Side-chain edits to an antibody Fv against a nematode glutathione transferase

This site on the glutathione transferase of Acrobeloides nanus posed a problem of mixed charge. Its helices set arginines close beside acidic residues, and its loops offered only a little hydrophobic surface. A binder had to complement charges of both signs while paying the cost of stripping water from them.

Target sequence: MVLAGCSEEDKETCFKEKFMPAVEKTFPVLIRYLRESESGFFFKSGVSWVDFFIANKVLSLNGFHPELFEKYNELKEHCDRVHSLPQLKNYLEKREKTPF

Starting Fv: VH: QVQLTESGPGLVAPSQSLSITCTVSGFSLSTFQIHWVRQPPGKGLEWLVVILGYGETYYNSALKSRLSISKDNSKSQVFLKMNSLQTDDTAMYYCARESSFGYWGQGTTLTVSS VL: DIELTQSPATLSVTPGDSVSLSCRASQSVNDYLHWYQQKSHESPRLLIKYAKYPQSGIPSRFSGSGSGTDFTLSINSVETEDFGMYFCQQSNNYPLTFGGGTKLEIK

Predicted complex (target, then binder):
Amino acid sequence: MVLAGCSEEDKETCFKEKFMPAVEKTFPVLIRYLRESESGFFFKSGVSWVDFFIANKVLSLNGFHPELFEKYNELKEHCDRVHSLPQLKNYLEKREKTPF
Amino acid sequence: QVQLTESGPGLVAPSQSLSITCTVSGFSLSTFQIHWVRQPPGKGLEWLVVILGYGETYYNSALKSRLSISKDNSKSQVFLKMNSLQTDDTAMYYCARESSFGYWGQGTTLTVSS
Amino acid sequence: DIELTQSPATLSVTPGDSVSLSCRASQSVNDYLHWYQQKSHESPRLLIKYAKYPQSGIPSRFSGSGSGTDFTLSINSVETEDFGMYFCQQSNNYPLTFGGGTKLEIK
């Protein structure tokens, strides 16, 4: 909804007025959870679906607004960690070898 | 459970090279970064180098010309090499996981002496 | 390189006393400051990460505070097993650096 509302506005203005307040509320909380879990992932037990969900969002944001992750570097590190998982690497390597 | 274990030659002559290995278990080297830290006898801790999960490295510039780090993810091993050893390289050498060093190995002693 | 200065160099106390150990950085490290305990013949043990986050298994008498350049490790009611060396370490900038340490010893 928020990003859909940006189609009629300058993307820089929509980013600053609608998206950045949500980032500033949410990202410190995610970082606190990572620091508390001690696993490198959001749960103490290790990687789970939440990690893939957040890492995909951070990957997209880093592609469009890499400057965000100078301040929120721990989320970039988490994103890199998730995308380097052997389970995901094996899937990506197999997919690259098949035309489908 | 996360474990790190260092192994090395113990005693090495001056001007020769060091090769020490950190063997890890309980996590993937493709995912977590590994640091090397040393401690001379009776002295403080000195950070040497890191290798990131995807392979990028950063070196302590004071030692960069003599250090190299590499790893074999499939063997769960990280390798530290140091050339041109001197007696003041005598220290306990540790590997540790992540930049807030939550997990340390037991350390391996290097003595550089003739 | 960011220099970390720990004070005092030595702190002599009786079990049951409460103490504070100081770590000052030569420039801001934000909250990327971590505290370690090292007993004789042992590896360092992470106590507090990111200035104030205790590691699992660390007794509640250990706490951390501060941000930027001035950081404190507090130990409420020191126990006999707490004697040893304490180091601070920053991870804000490469190279990662450690303080020179504070020795906590029995009076």
């Amino acid at each position: 909804m928020v990003l859909a509302g940006c189609s009629e506005e300058d993307k820089e203005t929509c980013f600053k007025e609608k998206f950045m307040p949500a980032v500033e509320k949410t990202f410190p909380v995610l970082i606190r959870y990572l620091r508390e879990s001690e696993s490198g992932f959001f749960f103490k037990s290790g990687v789970s679906w939440v990690d893939f969900f957040i890492a995909n969002k951070v990957l997209s944001l880093n592609g469009f607004h890499p400057e965000l992750f100078e301040k929120y570097n721990e989320l970039k590190e988490h994103c890199d960690r998730v995308h380097s998982l052997p389970q995901l690497k094996n899937y990506l390597e197999k997919r690259e070898k098949t035309p489908f | 459970q996360v474990q790190l274990t260092e192994s090395g030659p113990g005693l090495v002559a001056p001007s020769q090279s060091l090769s020490i290995t950190c063997t890890v278990s309980g996590f993937s080297l493709s995912t977590f970064q590994i640091h090397w830290v040393r401690q001379p006898p009776g002295k403080g801790l000195e950070w040497l180098v890191v290798i990131l999960g995807y392979g990028e490295t950063y070196y302590n510039s004071a030692l960069k010309s003599r250090l190299s780090i590499s790893k074999d993810n499939s063997k769960s091993q990280v390798f530290l090499k140091m050339n041109s050893l001197q007696t003041d390289d005598t220290a306990m050498y540790y590997c540790a996981r992540e930049s807030s060093f939550g997990y340390w190995g037991q350390g391996t002693t290097l003595t550089v002496s003739s | 390189d960011i220099e970390l200065t720990q004070s005092p160099a030595t702190l002599s106390v009786t079990p049951g006393d409460s103490v504070s150990l100081s770590c000052r950085a030569s420039q801001s490290v934000n909250d990327y400051l971590h505290w370690y305990q090292q007993k004789s013949h042992e590896s360092p043990r992470l106590l507090i990460k990111y200035a104030k986050y205790p590691q699992s298994g660390i007794p509640s008498r250990f706490s951390g505070s501060g941000s930027g350049t001035d950081f404190t490790l507090s130990i409420n009611s020191v126990e006999t097993e707490d004697f040893g060396m304490y180091f601070c370490q920053q991870s804000n900038n490469y190279p990662l650096t450690f303080g020179g340490g504070t020795k906590l010893e029995i009076k």

Every structure, and every verdict on whether an edit helped, hurt or made no difference, came from calculation rather than measurement. Numbering ran sequentially along each chain, not by an antibody scheme. Below, binder residues are labelled heavy or light, and all others belong to the target.

Heavy Y54W, in CDR-H2, was a poorer predicted binder than the starting design. The tyrosine had rested against target Asp80, and the variant could not be placed reliably on the target. The wider, rigid indole may have fitted badly there. The starting design remained the running best.

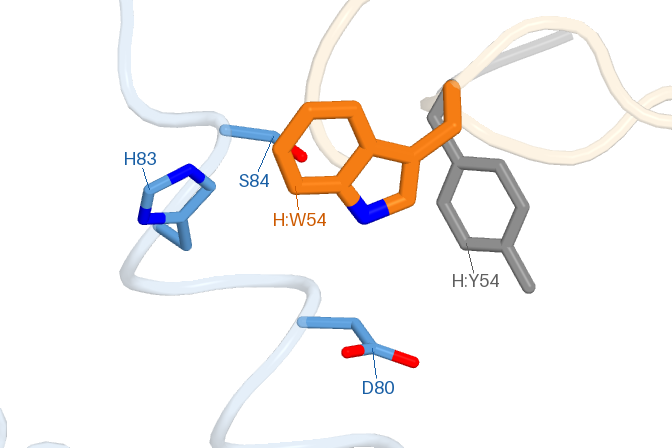
Heavy Y54W beside target Asp80, His83 and Ser84, with the old side chain in gray, the new one in orange and target residues in blue. These views use one predicted model apiece and draw its polar contacts as dashes; the text goes by what most predictions agree on, which may be fewer bonds.

With heavy F32P + light Y50R, predicted binding was greatly reduced. Heavy Phe32 in CDR-H1 had lain against target Ser39, Gly40, Phe41 and Arg81, and light Tyr50 in CDR-L2 against Arg35 and Glu74. No dependable pose emerged. Proline could have distorted its loop and arginine could have repelled Arg35, but the effects were not separable.

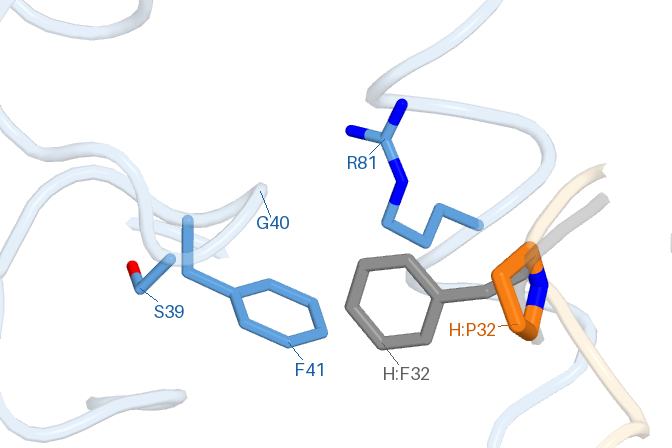
Heavy F32P, laid onto the earlier design's pose, with target Ser39, Gly40, Phe41 and Arg81.

Light Y50H was strongly disfavored by the calculation. The position of the complex was uncertain, so the reason could only be inferred. Histidine is smaller and more polar than tyrosine, and probably made a poorer surface for the methylene groups of target Arg35 and Glu74.

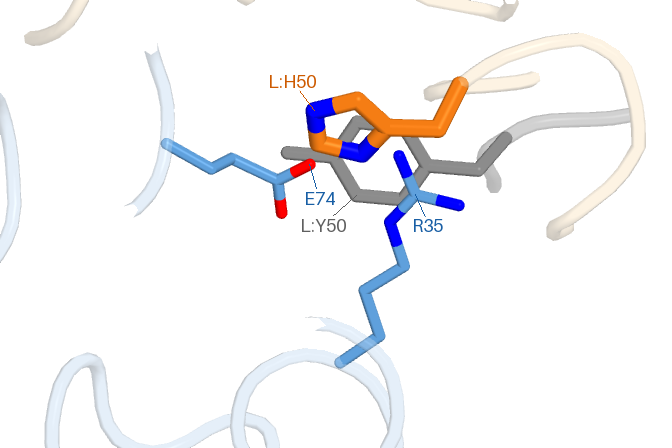
Light Y50H with target Arg35 and Glu74.

Light Y50F + light Y53F was a much poorer predicted binder. Light Tyr53, also in CDR-L2, had covered target Arg32, Arg35 and Glu36, next to the light Tyr50 contact. Both rings survived and only their hydroxyls were removed. Neither hydroxyl had shown a hydrogen bond to the target and the variant had no reliable pose, so the contacts did not explain the loss.

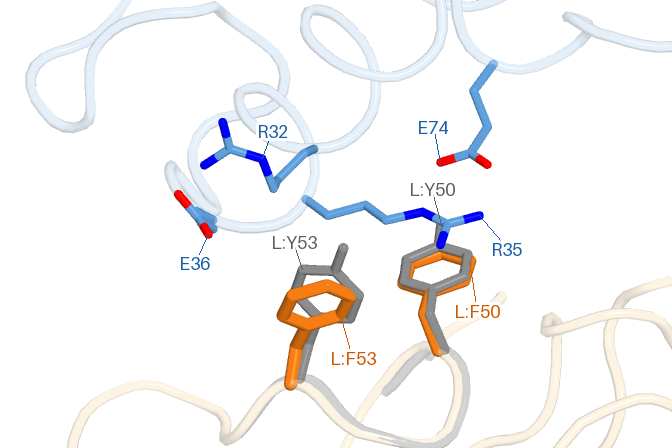
Light Y50F + light Y53F, laid onto the earlier design's pose, with target Arg32, Arg35, Glu36 and Glu74.

Heavy Y54F + light Y50E sharply reduced predicted binding. The heavy edit removed a hydroxyl near target Asp80, while the light edit exchanged a ring for a carboxylate near Glu74. Lost packing and repulsion from Glu74 were plausible causes, although the pose was unresolved and neither edit was isolated.

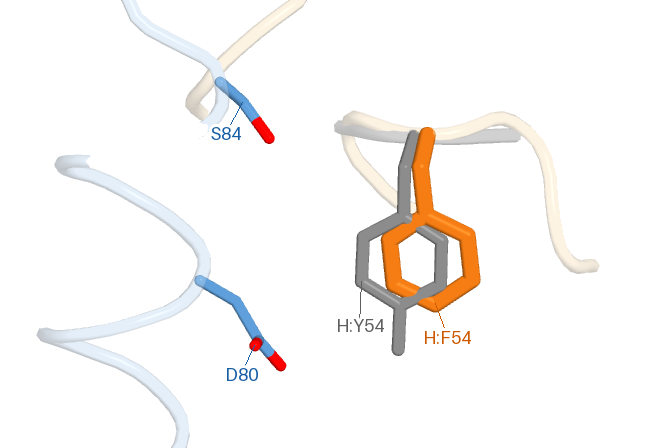
Heavy Y54F, laid onto the earlier design's pose, with target Asp80 and Ser84.

Light D31N, in CDR-L1, was heavily disfavored by the calculation. The aspartate had formed a salt bridge with target Arg35, and the variant found no well-defined placement. Asparagine has nearly the same shape without the charge, which suggested that the charge itself mattered.

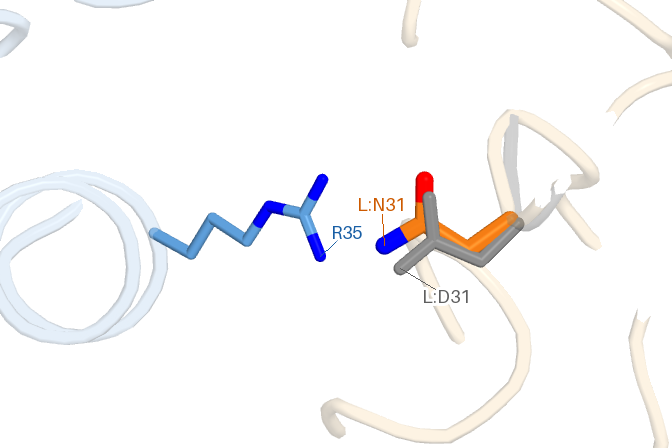
Light D31N, laid onto the earlier design's pose, with target Arg35.

Light Y32D, at the neighboring position, gave a far poorer predicted binder. The tyrosine had both leaned on target Glu74 and hydrogen-bonded to it. No trustworthy model of the new contacts was obtained, but a short acid would be expected to lose both interactions and might repel the glutamate.

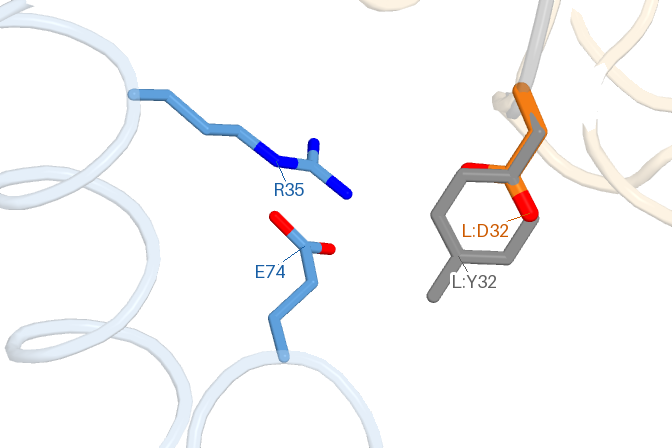
Light Y32D with target Arg35 and Glu74.

For heavy F32Y, predicted binding was greatly reduced. The phenylalanine had fitted against Arg81 and the target loop from Ser39 to Phe41, and the variant's pose was uncertain. That space may have had little room for a hydroxyl, or made it costly to bury. The starting design was still the running best.

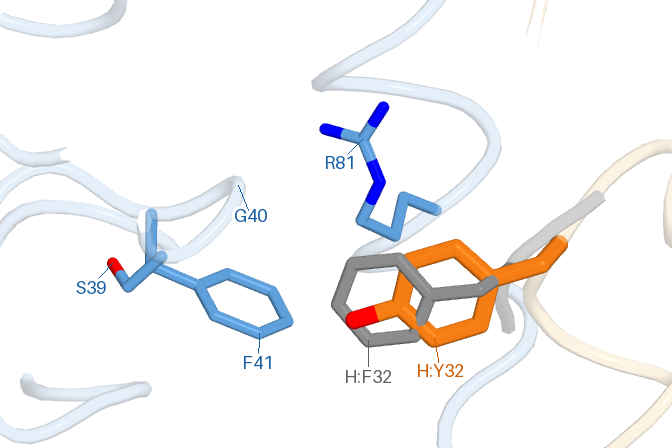
Heavy F32Y with target Ser39, Gly40, Phe41 and Arg81.

Heavy L52K, in CDR-H2, was a better predicted binder. The leucine had made no consistent contact with the target, whereas the lysine reached Glu77 and formed a salt bridge. Heavy Thr31 also gained a hydrogen bond to Ser84. The benefit probably came from pairing a target charge at a position with no contact to lose. This variant became the running best.

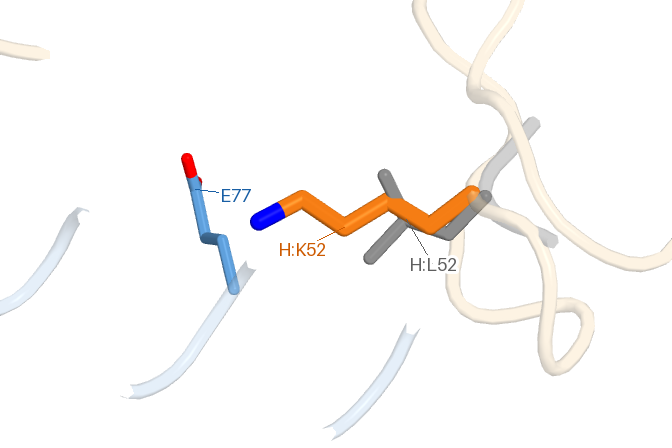
Heavy L52K with target Glu77.

Heavy S99R, in CDR-H3, improved predicted binding further. Where the serine had made no lasting contact, the arginine hydrogen-bonded to target Asn73 and formed a salt bridge with Glu77. Heavy Lys52 lost its own bridge to Glu77, so the arginine took over that pairing. Light Lys49 gained packing against Glu38, and heavy Phe32 lost contact with Ser39. The guanidinium group's ability to engage neighboring partners at once may have made the exchange worthwhile. The running best now carried heavy L52K + heavy S99R.

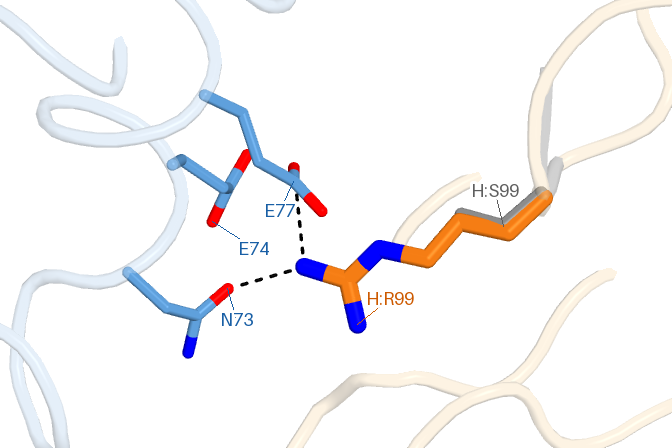
Heavy S99R with target Asn73, Glu74 and Glu77.

Light Y53L was disfavored by the calculation. Leucine still touched target Arg35 and Glu36 but no longer reached Arg32. Across the interface, hydrogen bonds from heavy Thr31 to Ser84 and from heavy Tyr54 to the Asp80 backbone were lost, while heavy Ser30 gained one to the Ser84 backbone. The shorter side chain appeared to cover this helix less completely.

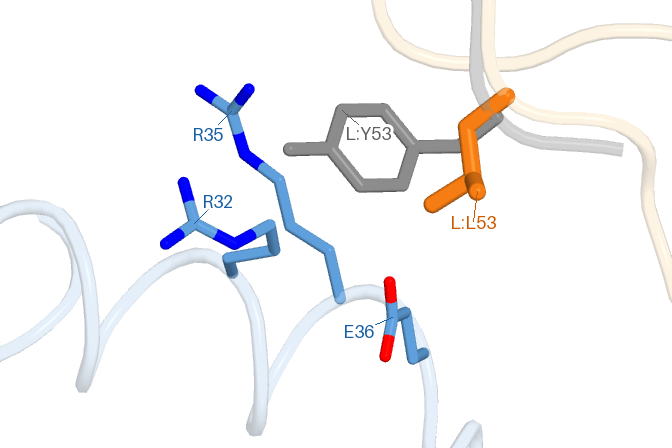
Light Y53L with target Arg32, Arg35 and Glu36.

Heavy Y54R left predicted binding essentially unchanged. In the running best, the tyrosine lay against target Asp80 and Ser84 and hydrogen-bonded to the Asp80 backbone. Arginine kept the Asp80 packing and added a salt bridge there, but gave up the other contacts and came close to the positive Lys76. The heavy Thr31 hydrogen bond to Ser84 again gave way to one between heavy Ser30 and the Ser84 backbone. Gains and costs seemed to cancel, and the edit was not kept.

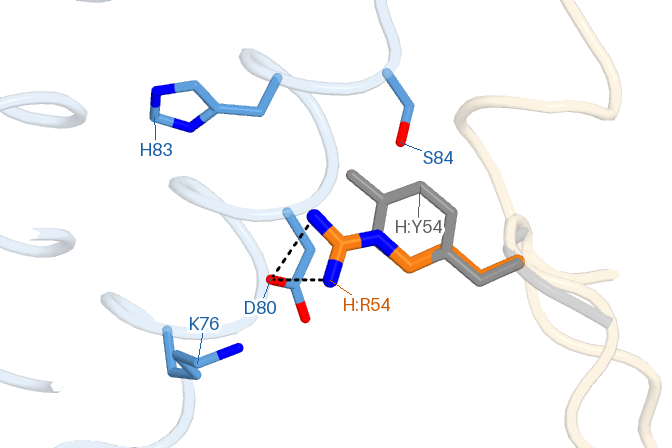
Heavy Y54R with target Lys76, Asp80, His83 and Ser84.

Light D31G + light Y50H was a much poorer predicted binder. The edits removed the carboxylate paired with target Arg35 and altered the ring lying against that same arginine, and no credible pose remained. The result agreed with the earlier single edits at these positions, though it did not show how much each contributed.

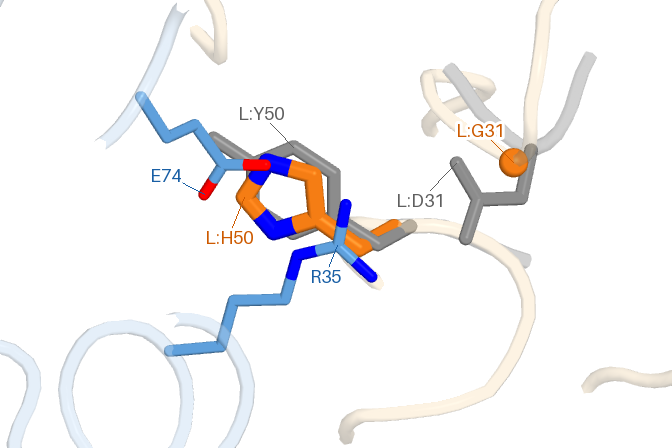
Light D31G + light Y50H with target Arg35 and Glu74.

With light Y53G, predicted binding was reduced. Glycine retained none of the packing against target Arg32, Arg35 and Glu36, and the binder shifted. Heavy Phe32 moved from Gly40 and Arg81 to Ser39, heavy Thr31 traded its Ser84 hydrogen bond for one from its backbone to Arg81, and heavy Lys52 regained its bridge to Glu77. These adjustments apparently fell short of replacing the ring, which may have helped set the binder's orientation.

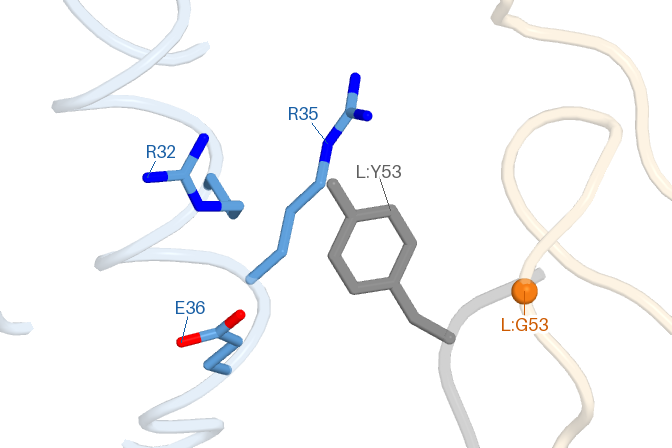
Light Y53G with target Arg32, Arg35 and Glu36.

Heavy F32Y, this time on the background of heavy L52K + heavy S99R, was again strongly disfavored by the calculation. The tyrosine stayed against target Arg81 and hydrogen-bonded to the Ser39 backbone, but lost the packing against Gly40. The new hydrogen bond seemed a poor substitute for the close fit of a nonpolar ring.

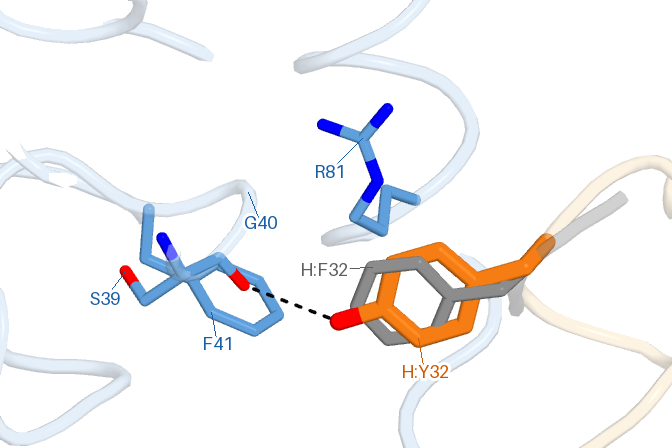
Heavy F32Y beside target Ser39, Gly40, Phe41 and Arg81.

Heavy T31Y, in CDR-H1, greatly reduced predicted binding. The threonine had touched target Arg81 and hydrogen-bonded to Ser84. Tyrosine lost that bond but spread across Arg81, Ser84, Leu85 and Pro86. The contacts alone did not account for so large a drop, although the bulky ring may have been hard to accommodate.

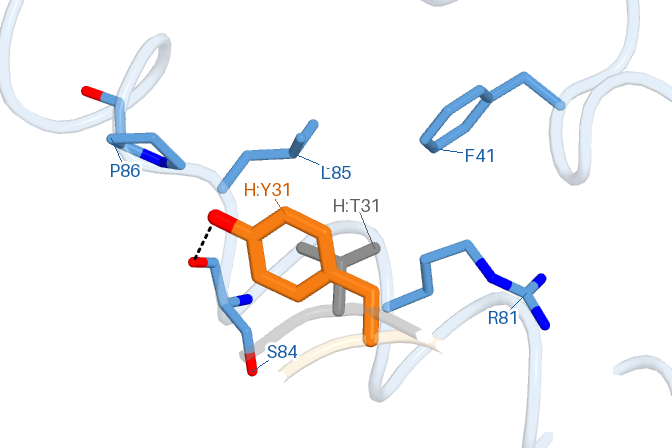
Heavy T31Y with target Phe41, Arg81, Ser84, Leu85 and Pro86.

Heavy T31L + light Y50F was favored by the calculation. Leucine also gave up the threonine's bond to target Ser84, but it nestled against Arg81, Ser84 and Leu85 and hydrogen-bonded to Arg81 through its backbone, while heavy Tyr54 picked up a hydrogen bond to Ser84. Light Phe50 preserved the packing against Arg35 and Glu74, so the hydroxyl appeared dispensable in this setting. The visible gains lay around the leucine, but neither edit was tested alone and neither could take sole credit. Both were kept.

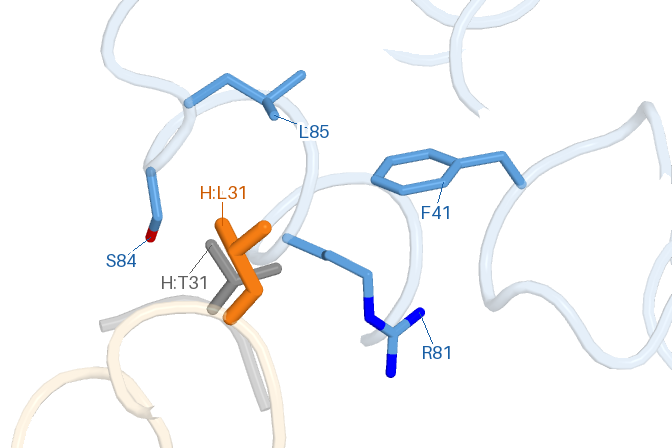
Heavy T31L with target Phe41, Arg81, Ser84 and Leu85.

The best design overall carried heavy T31L + heavy L52K + heavy S99R + light Y50F. It was a far better predicted binder than the start, and its interface was modelled with confidence.

Final Fv: VH: QVQLTESGPGLVAPSQSLSITCTVSGFSLSLFQIHWVRQPPGKGLEWLVVIKGYGETYYNSALKSRLSISKDNSKSQVFLKMNSLQTDDTAMYYCARERSFGYWGQGTTLTVSS VL: DIELTQSPATLSVTPGDSVSLSCRASQSVNDYLHWYQQKSHESPRLLIKFAKYPQSGIPSRFSGSGSGTDFTLSINSVETEDFGMYFCQQSNNYPLTFGGGTKLEIK

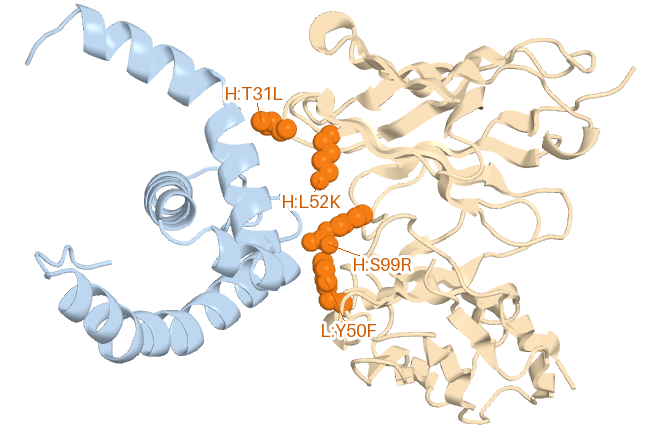
The whole final complex, with the target in pale blue, the binder in pale orange and the side chains that differ from the start as orange spheres.

On this target, the predictions favored matched charges with rings lying along the charged side chains. In the light chain, that meant an aspartate at position 31 for target Arg35, a tyrosine at 32 for Asn73 and Glu74, a phenylalanine or tyrosine at 50 against Arg35 and Glu74, and a tyrosine at 53 spanning Arg32, Arg35 and Glu36. Light Lys49 and light Ser56 held Glu38, though neither was varied.

In the heavy chain, the predictions favored a positive side chain within reach of target Glu77, supplied first by lysine at 52 and then by arginine at 99, while the unedited heavy Glu98 paired with Arg81 despite lying near Glu77. They also favored phenylalanine at heavy 32 against Gly40 and Arg81 and, in combination with light Y50F, a medium-sized hydrophobic leucine at heavy 31. Heavy 54 accepted tyrosine or arginine beside Asp80. The changes to avoid, by the same predictions, were neutralizing light 31, putting histidine or a charge at light 50, placing an acid at light 32, shrinking light 53, removing the hydroxyls of light 50 and 53 together, adding a hydroxyl at heavy 32, and introducing tyrosine at heavy 31 or tryptophan at heavy 54.